# Designing a minibinder for a cupin domain protein

The target is a cupin type-1 domain-containing protein from Cutaneotrichosporon.

Target sequence: MPIAAPINLGDEATSQLKIWSTEPHASFNDQELTIMRLEGQFYWHVHPDSDEMFLIIDGDVFVETREGSTDIAQESNVPTASRWLRKGDVFVVPKGTAHRSASPKGASVMFGLKKGALLFMQEDEKDPEAGSQEW

Starting binder: SPRVKAMLRVKNDTDEDVTVFVEYEDDGEEKVEEVEIKADKSKSVFVPLGAEVTVSASEDGPSKKVTAGDINGSQIVYVSDLQ

Predicted complex (target, then binder):
């Protein structure tokens, strides 16, 4: 198996990244690294079996978390904490922590998750016919 | 009350474009989603948490059944297993 070429984060951030992509850019051990563009707001979701690393390549991301409960069917949309992530920041959402992300001006982010990580998403009640939604 | 969806990923690990069929029951109704996946690419489908999902590439060919969001099960279906 040939060794993959190096990935340059600066070059990837200036490329035409897909918003909400499931294609990993690299794998190591049981982890996948995915670089994607974030724009707008994504729904509340949780990875019950995986931590999620954010590495901000460019732009700003606002992350809200609901800490202290792993119940993904919780009806509350009130966060218990929030923070802005800036270029160069690394932030880890622990497994089982519901969160949502927003980037009104857009951001390029590398995510780290275990291979096959579960993702549970709260359905948006105002648009029940939207089906699968790409952010 | 809000409905919770789980993500199922279908990876086309072959060298040809394929269409897969993702079948599940949602609120008592049978659903079939047609998903076109380019060679070496993946697509994500959000289905009701706990749904029994059948993924296939042909009507009479092999299929794969998964329980959406089962922490002890696989959440990736490979096209090579459907041929």
């Amino acid at each position: 198996m040939p060794i993959a070429a190096p990935i340059n984060l600066g070059d990837e951030a200036t490329s035409q990244l897909k918003i909400w992509s499931t294609e990993p850019h690299a794998s190591f051990n049981d982890q996948e690294l995915t670089i994607m563009r974030l724009e707008g707001q994504f729904y509340w979701h949780v990875h019950p079996d995986s931590d999620e690393m954010f590495l901000i390549i460019d732009g700003d991301v606002f992350v809200e978390t609901r800490e202290g409960s792993t119940d993904i069917a919780q009806e509350s949309n009130v966060p218990t904490a929030s923070r802005w992530l800036r270029k160069g920041d690394v932030f880890v959402v622990p497994k089982g922590t519901a969160h949502r992300s927003a980037s009104p001006k857009g951001a390029s982010v590398m995510f780290g998750l275990k291979k096959g990580a579960l993702l549970f998403m709260q359905e948006d009640e105002k648009d029940p016919e939207a089906g699968s939604q790409e952010w | 009350s809000p409905r919770v969806k789980a993500m199922l990923r279908v990876k086309n690990d072959t060298d040809e474009d394929v269409t897969v069929f993702v079948e599940y029951e949602d609120d008592g109704e049978e659903k079939v989603e047609e998903v076109e996946i380019k060679a070496d690419k993946s697509k994500s489908v959000f289905v009701p948490l706990g749904a029994e999902v059948t993924v296939s590439a042909s009507e009479d060919g092999p299929s794969k059944k998964v329980t959406a969001g089962d922490i002890n099960g696989s959440q990736i279906v490979y096209v090579s297993d459907l041929q």

All structures and binding effects here are computed, and would need experiments to confirm them.

## The binder's first strand and nearby loops

What happens with arginine in place of the binder's Lys5, glutamate in place of Lys38 and asparagine in place of Gln75? Lys5, on the first strand, pairs backbones with target Met121 and touches Glu123. In the binder's loops, Gln75 rests on target Leu118 and Lys38 has no lasting partner.

Prediction: binding improves, making this candidate the incumbent, the design to beat. Binder Arg5 and Arg3 both gain salt bridges to target Glu123, and Asn75 hydrogen-bonds to the target backbone at Gly116 and Ala117. Either gain could contribute.

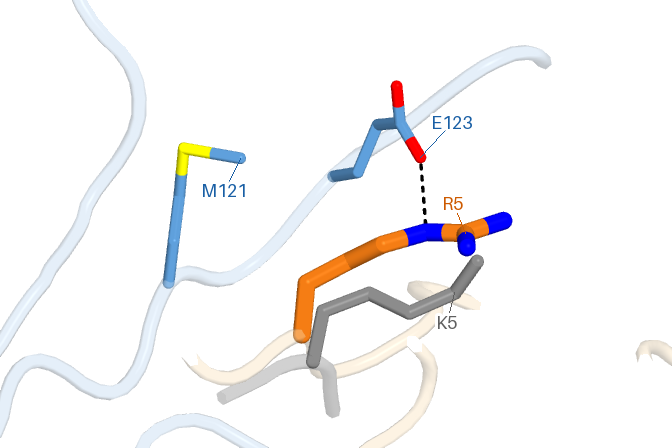
Arginine (orange) in place of Lys5 (gray), with target Met121 and Glu123 (blue). Here and below, any dashes link polar atoms that lie close in one sampled model; the text counts only contacts that most of the models share.

What about tyrosine in place of Val4, alanine in place of Gly69 and isoleucine in place of the hydrogen-bonding Asn75? Val4 lies against target Ile72 and Ala73, while Gly69, in a loop, grazes target Leu118 and Phe120.

Prediction: the trio greatly impairs binding, and no reliable pose emerges. Crowding or lost hydrogen bonds are possible causes.

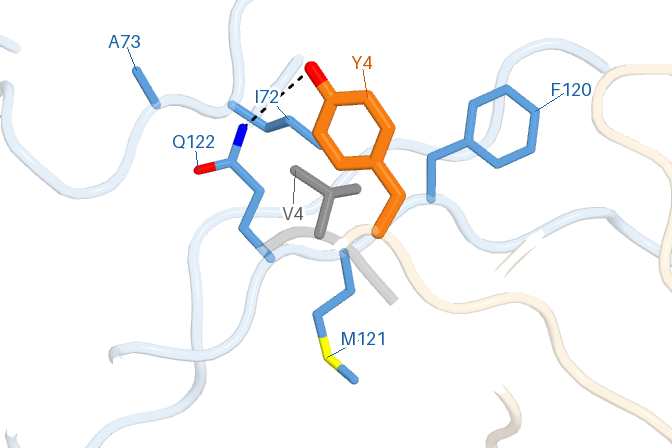
Tyrosine in place of Val4, with target Ile72, Ala73 and Phe120.

How does the binder fare with lysine in place of Pro2 and histidine in place of Lys41? Pro2, in the N-terminal loop, touches target Gln122; Lys41, on the fourth strand, touches target Glu23.

Prediction: the pair improves binding and is carried forward. Lys2 makes a backbone hydrogen bond with target Ala73, and binder Ser1 engages target Ala73 and Glu75. His41 only brushes target Glu23. Removing proline frees a backbone NH and may let the terminus settle, though neither substitution is tested alone.

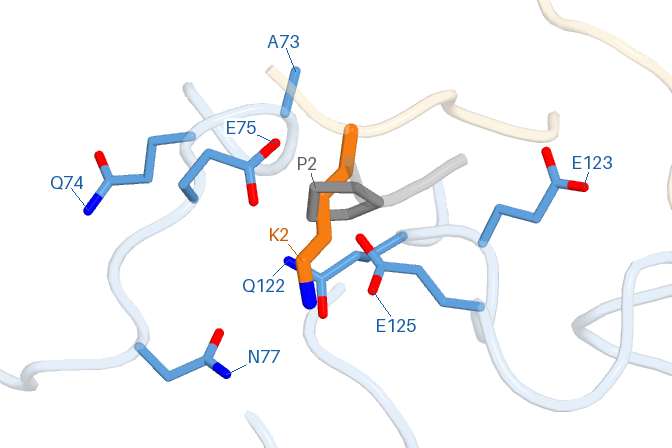
Lysine in place of Pro2, with target Ala73, Glu75 and Gln122.

What comes of valine in place of Ile37 and lysine in place of Ile71? The former has no steady target partner; the latter leans from a loop onto target Leu118.

Prediction: binding is essentially unchanged, so the incumbent stays. Lys71 scarcely reaches target Leu118, suggesting that close packing here matters little.

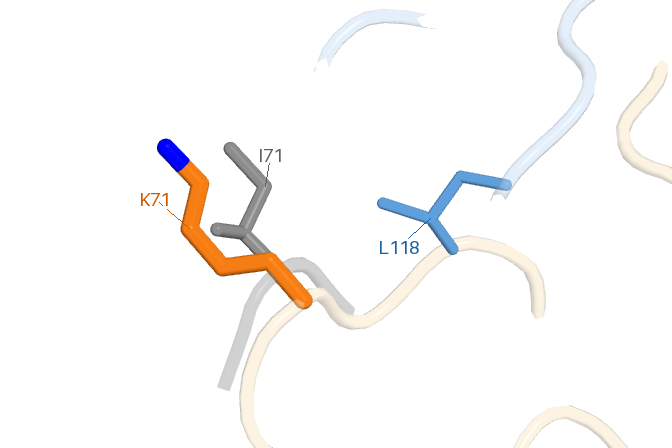
Lysine in place of Ile71, with target Leu118.

And histidine in place of Lys2, with phenylalanine in place of Leu49? Lys2 bonds to target Ala73, and the loop residue Leu49 touches target Phe120.

Prediction: this candidate impairs binding. Phe49 keeps its partner. His2 hydrogen-bonds to target Gln122 but lets go of Ala73, and binder Ser1 loses its contacts, so a loosened terminus may be responsible.

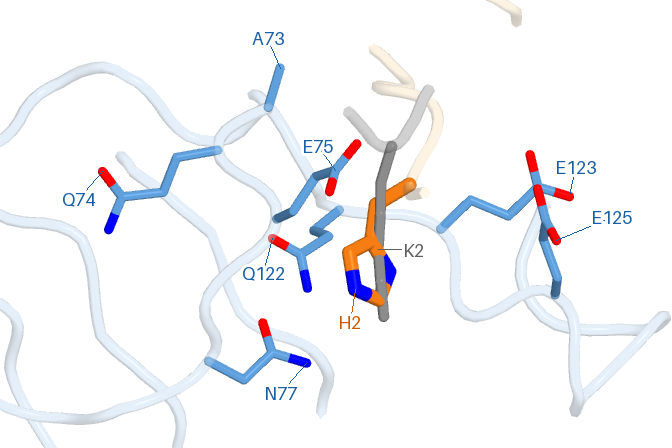
Histidine in place of Lys2, with target Ala73, Glu75 and Gln122.

## Charged residues along the interface

What follows from glutamate in place of Arg9, arginine in place of Lys11 and aspartate in place of Glu36? Of these, only Arg9, on the first strand, steadily engages the target, through a salt bridge to Glu32.

Prediction: binding improves, and we have a new incumbent. The pose shifts, and Arg11 takes over target Glu32 despite lying near the target's positive Lys115. Binder Glu9 and Asp36 have no steady partners, but Glu38 and His41 now reach target Lys18. The rearranged charge pairs plausibly outweigh a lost hydrogen bond to target Glu23.

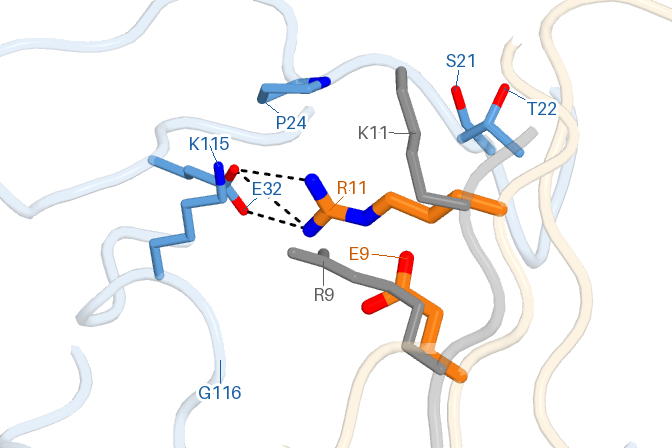
Arginine in place of Lys11 and glutamate in place of Arg9, with target Glu32 and Lys115.

What would you expect from phenylalanine in place of Lys2, glutamine in place of Arg5 and aspartate in place of Glu38? The old residues bond to target Ala73, Glu123 and Lys18, respectively.

Prediction: binding is severely impaired. All those bonds vanish as the pose shifts. Glutamine lacks the charge for a salt bridge, and aspartate may be too short for this one.

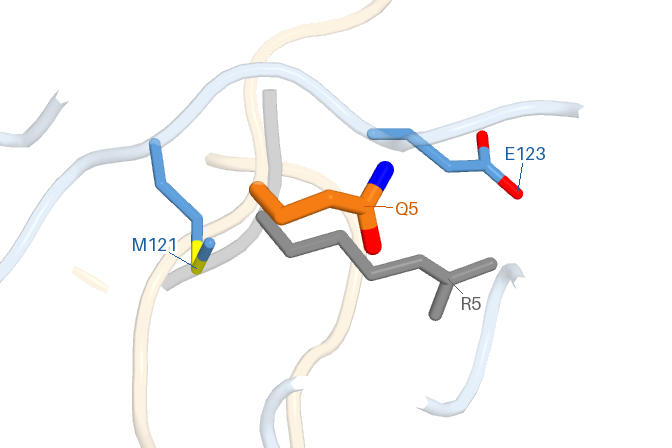
Glutamine in place of Arg5, with target Met121 and Glu123.

How about glutamate in place of Lys2 and aspartate in place of Gly69? Lys2 lies against target Ala73, Glu75 and Gln122, while Gly69 skims target Leu118 and Phe120.

Prediction: together they sharply impair binding, leaving no dependable pose. One acid might repel target Glu75, and the other may sit poorly beside hydrophobic side chains.

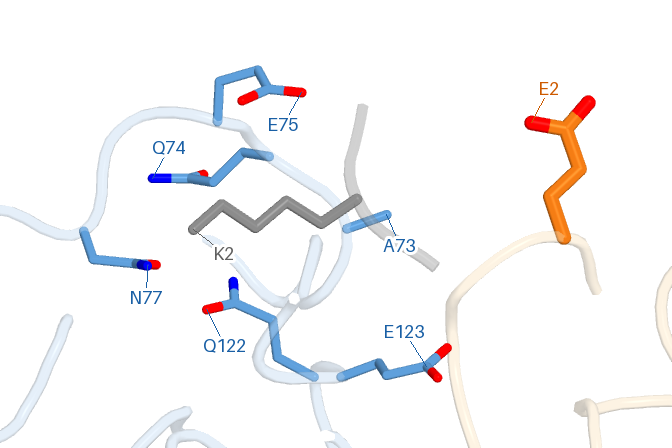
Glutamate in place of Lys2, overlaid on the incumbent's pose, with target Ala73 and Glu75.

## The binder's sheet and its edges

What do we get with leucine in place of Arg5, valine in place of Lys43 and isoleucine in place of Phe46? Arg5 bridges to target Glu123. On the fourth strand, Lys43 has no regular partner and Phe46 touches target Met121.

Prediction: the set impairs binding. Leu5 and Ile46 both still engage target Met121, but the salt bridge is gone, probably part of the cost.

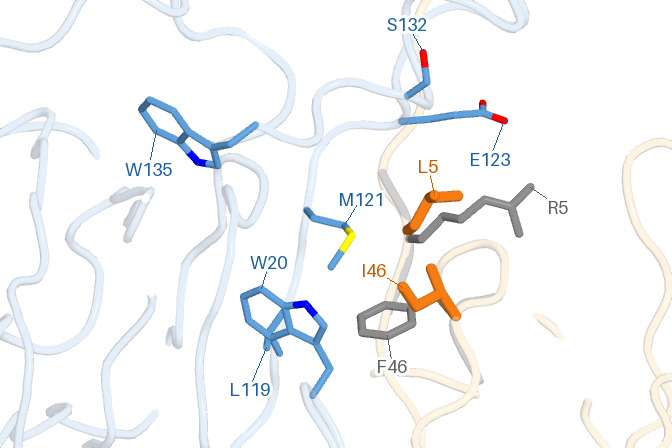
Leucine in place of Arg5 and isoleucine in place of Phe46, with target Met121 and Glu123.

What if we put proline in place of Ser44, lysine in place of Phe46 and valine in place of Ile71? Ser44 makes no lasting contact; the others touch target Met121 and Leu118, respectively.

Prediction: binding is heavily impaired, although Lys46 gains a salt bridge to target Glu123. Packing against target Met121 is lost, and proline may distort the fourth strand.

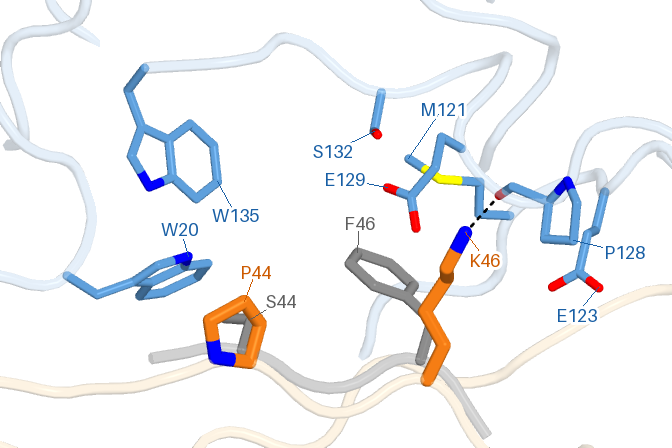
Lysine in place of Phe46 and proline in place of Ser44, with target Met121, Glu123 and Pro128.

Where does phenylalanine in place of both Lys2 and Arg5 lead, alongside leucine in place of Asn75? Their target partners include Ala73, Glu123 and Gly116, respectively.

Prediction: this greatly impairs binding, with no trustworthy pose to inspect. Hydrophobic side chains presumably cannot replace the polar interactions.

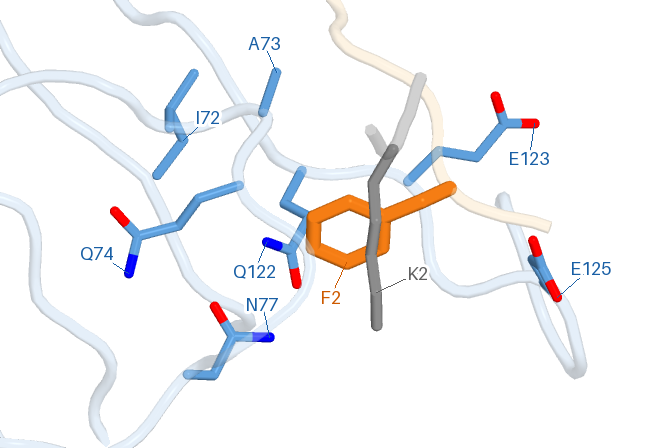
Phenylalanine in place of Lys2, overlaid on the incumbent's pose, with target Ala73 and Gln122.

What of tyrosine in place of Asp40 and glutamine in place of Asp70? These aspartates lightly touch target Glu23 and Leu118, respectively.

Prediction: binding is strongly impaired, and the pose becomes uncertain. Such faint contacts do not explain the loss.

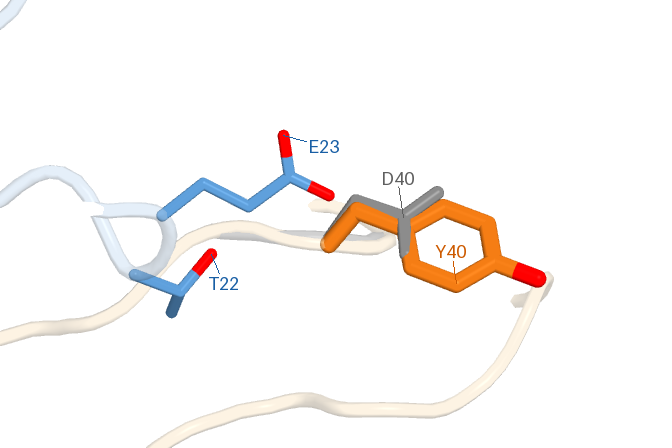
Tyrosine in place of Asp40, overlaid on the incumbent's pose, with target Thr22 and Glu23.

How do arginine in place of Lys2, lysine in place of Arg5 and asparagine in place of Asp40 compare? The old residues meet target Ala73, Glu123 and, faintly, Glu23.

Prediction: binding holds about level, and the incumbent remains. Arg2 keeps the backbone bond and adds a salt bridge to target Glu75, while Lys5 lacks the bridge to target Glu123. The effects may cancel.

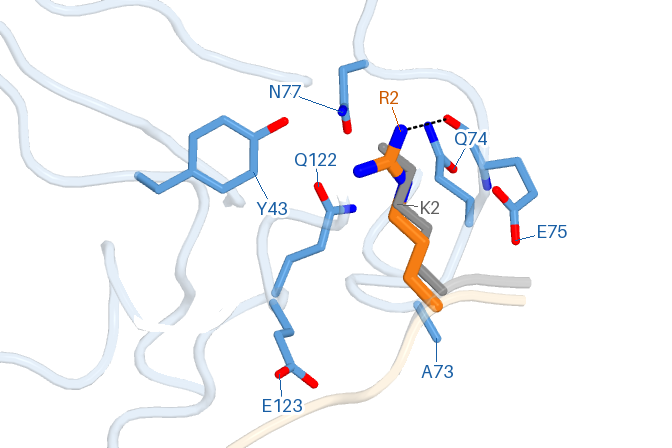
Arginine in place of Lys2, with target Ala73 and Glu75.

What results from valine in place of Ala6, phenylalanine in place of Arg11 and threonine in place of Ser44? Ala6 sits against target Phe120, Arg11 pairs with target Glu32, and Ser44 has no steady partner.

Prediction: the combination severely impairs binding. Val6 still touches target Phe120, but the pose moves and the bridges to target Glu32 and Lys18 disappear, a likely source of the loss.

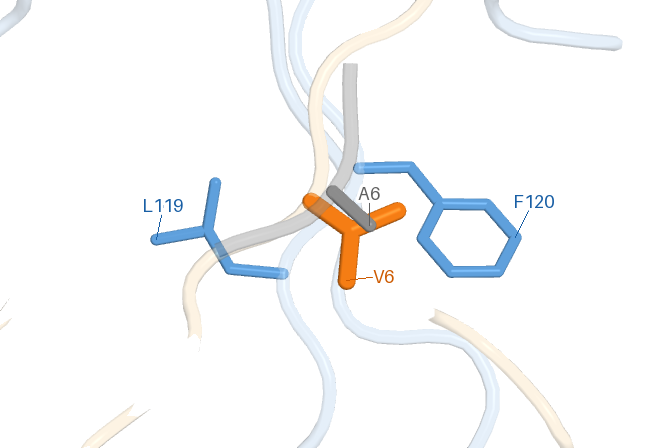
Valine in place of Ala6, with target Leu119 and Phe120.

And glutamine in place of Met7, lysine in place of Arg11 and proline in place of Ile71? Met7 pairs backbones with target Leu119; the others meet target Glu32 and Leu118.

Prediction: binding is impaired. Gln7 and Lys11 keep those partners, but Pro71 only grazes target Leu118, and binder Ile76 and Tyr78 release target Lys115. Several small losses may add up.

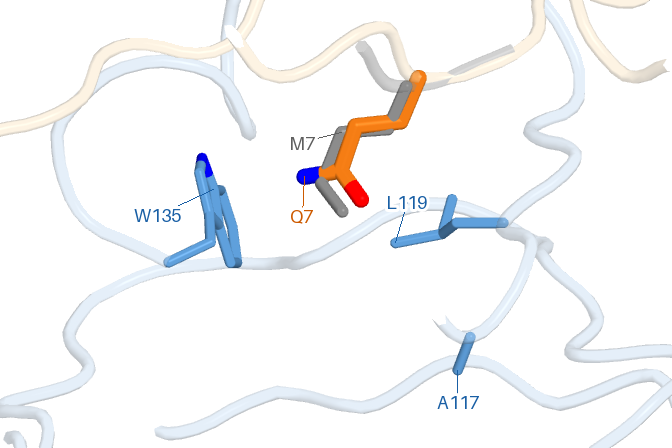
Glutamine in place of Met7, with target Ala117 and Leu119.

What happens with glutamate in place of His41, asparagine in place of Ser44 and proline in place of Gly69? His41 hydrogen-bonds to target Lys18, Ser44 lacks a regular contact, and Gly69 brushes target Leu118 and Phe120.

Prediction: these substitutions impair binding. Glu41 bridges to target Lys18 but approaches the target's negative Glu23. Pro69 rests on target Phe120, while binder Asn75 loses its bond to target Gly116. Repulsion or a reshaped loop could be the cause.

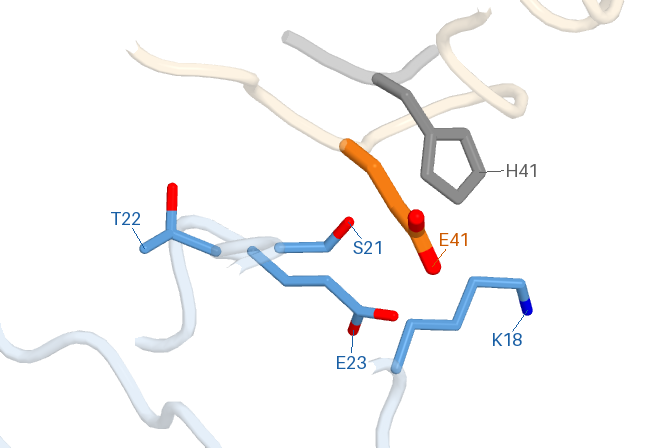
Glutamate in place of His41, with target Lys18 and Glu23.

## The whole interface

The best design is the sixth candidate, predicted to bind far better than the start. It carries Lys2, Arg5, Glu9, Arg11, Asp36, Glu38, His41 and Asn75.

Its sequence: SKRVRAMLEVRNDTDEDVTVFVEYEDDGEEKVEEVDIEADHSKSVFVPLGAEVTVSASEDGPSKKVTAGDINGSNIVYVSDLQ

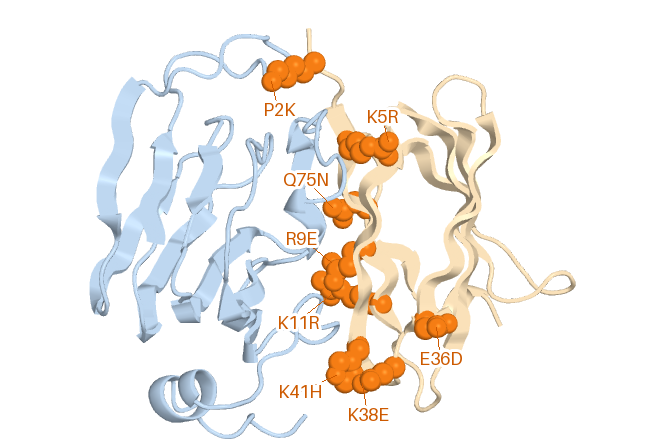
The final complex, with the target pale blue, the binder pale orange and substituted side chains as orange spheres.

The predictions favor a binder whose residues 3, 5 and 7 pair backbones with target Glu123, Met121 and Leu119. Around that pairing, the binder's hydrophobic Val4, Ala6 and Leu49 cover target Phe120, and its Phe46 covers target Met121.

They also favor lysine or arginine at binder position 2, arginines at 5 and 11 facing target Glu123 and Glu32, glutamate at 38 and histidine at 41 facing target Lys18, and asparagine at 75 bonding to the target backbone.

Because substitutions come in groups, individual blame is tentative. Still, the predictions argue against removing the salt bridges, setting acids beside target Glu75 or Glu23, making position 75 hydrophobic, enlarging binder Gly69 or putting proline into the fourth strand.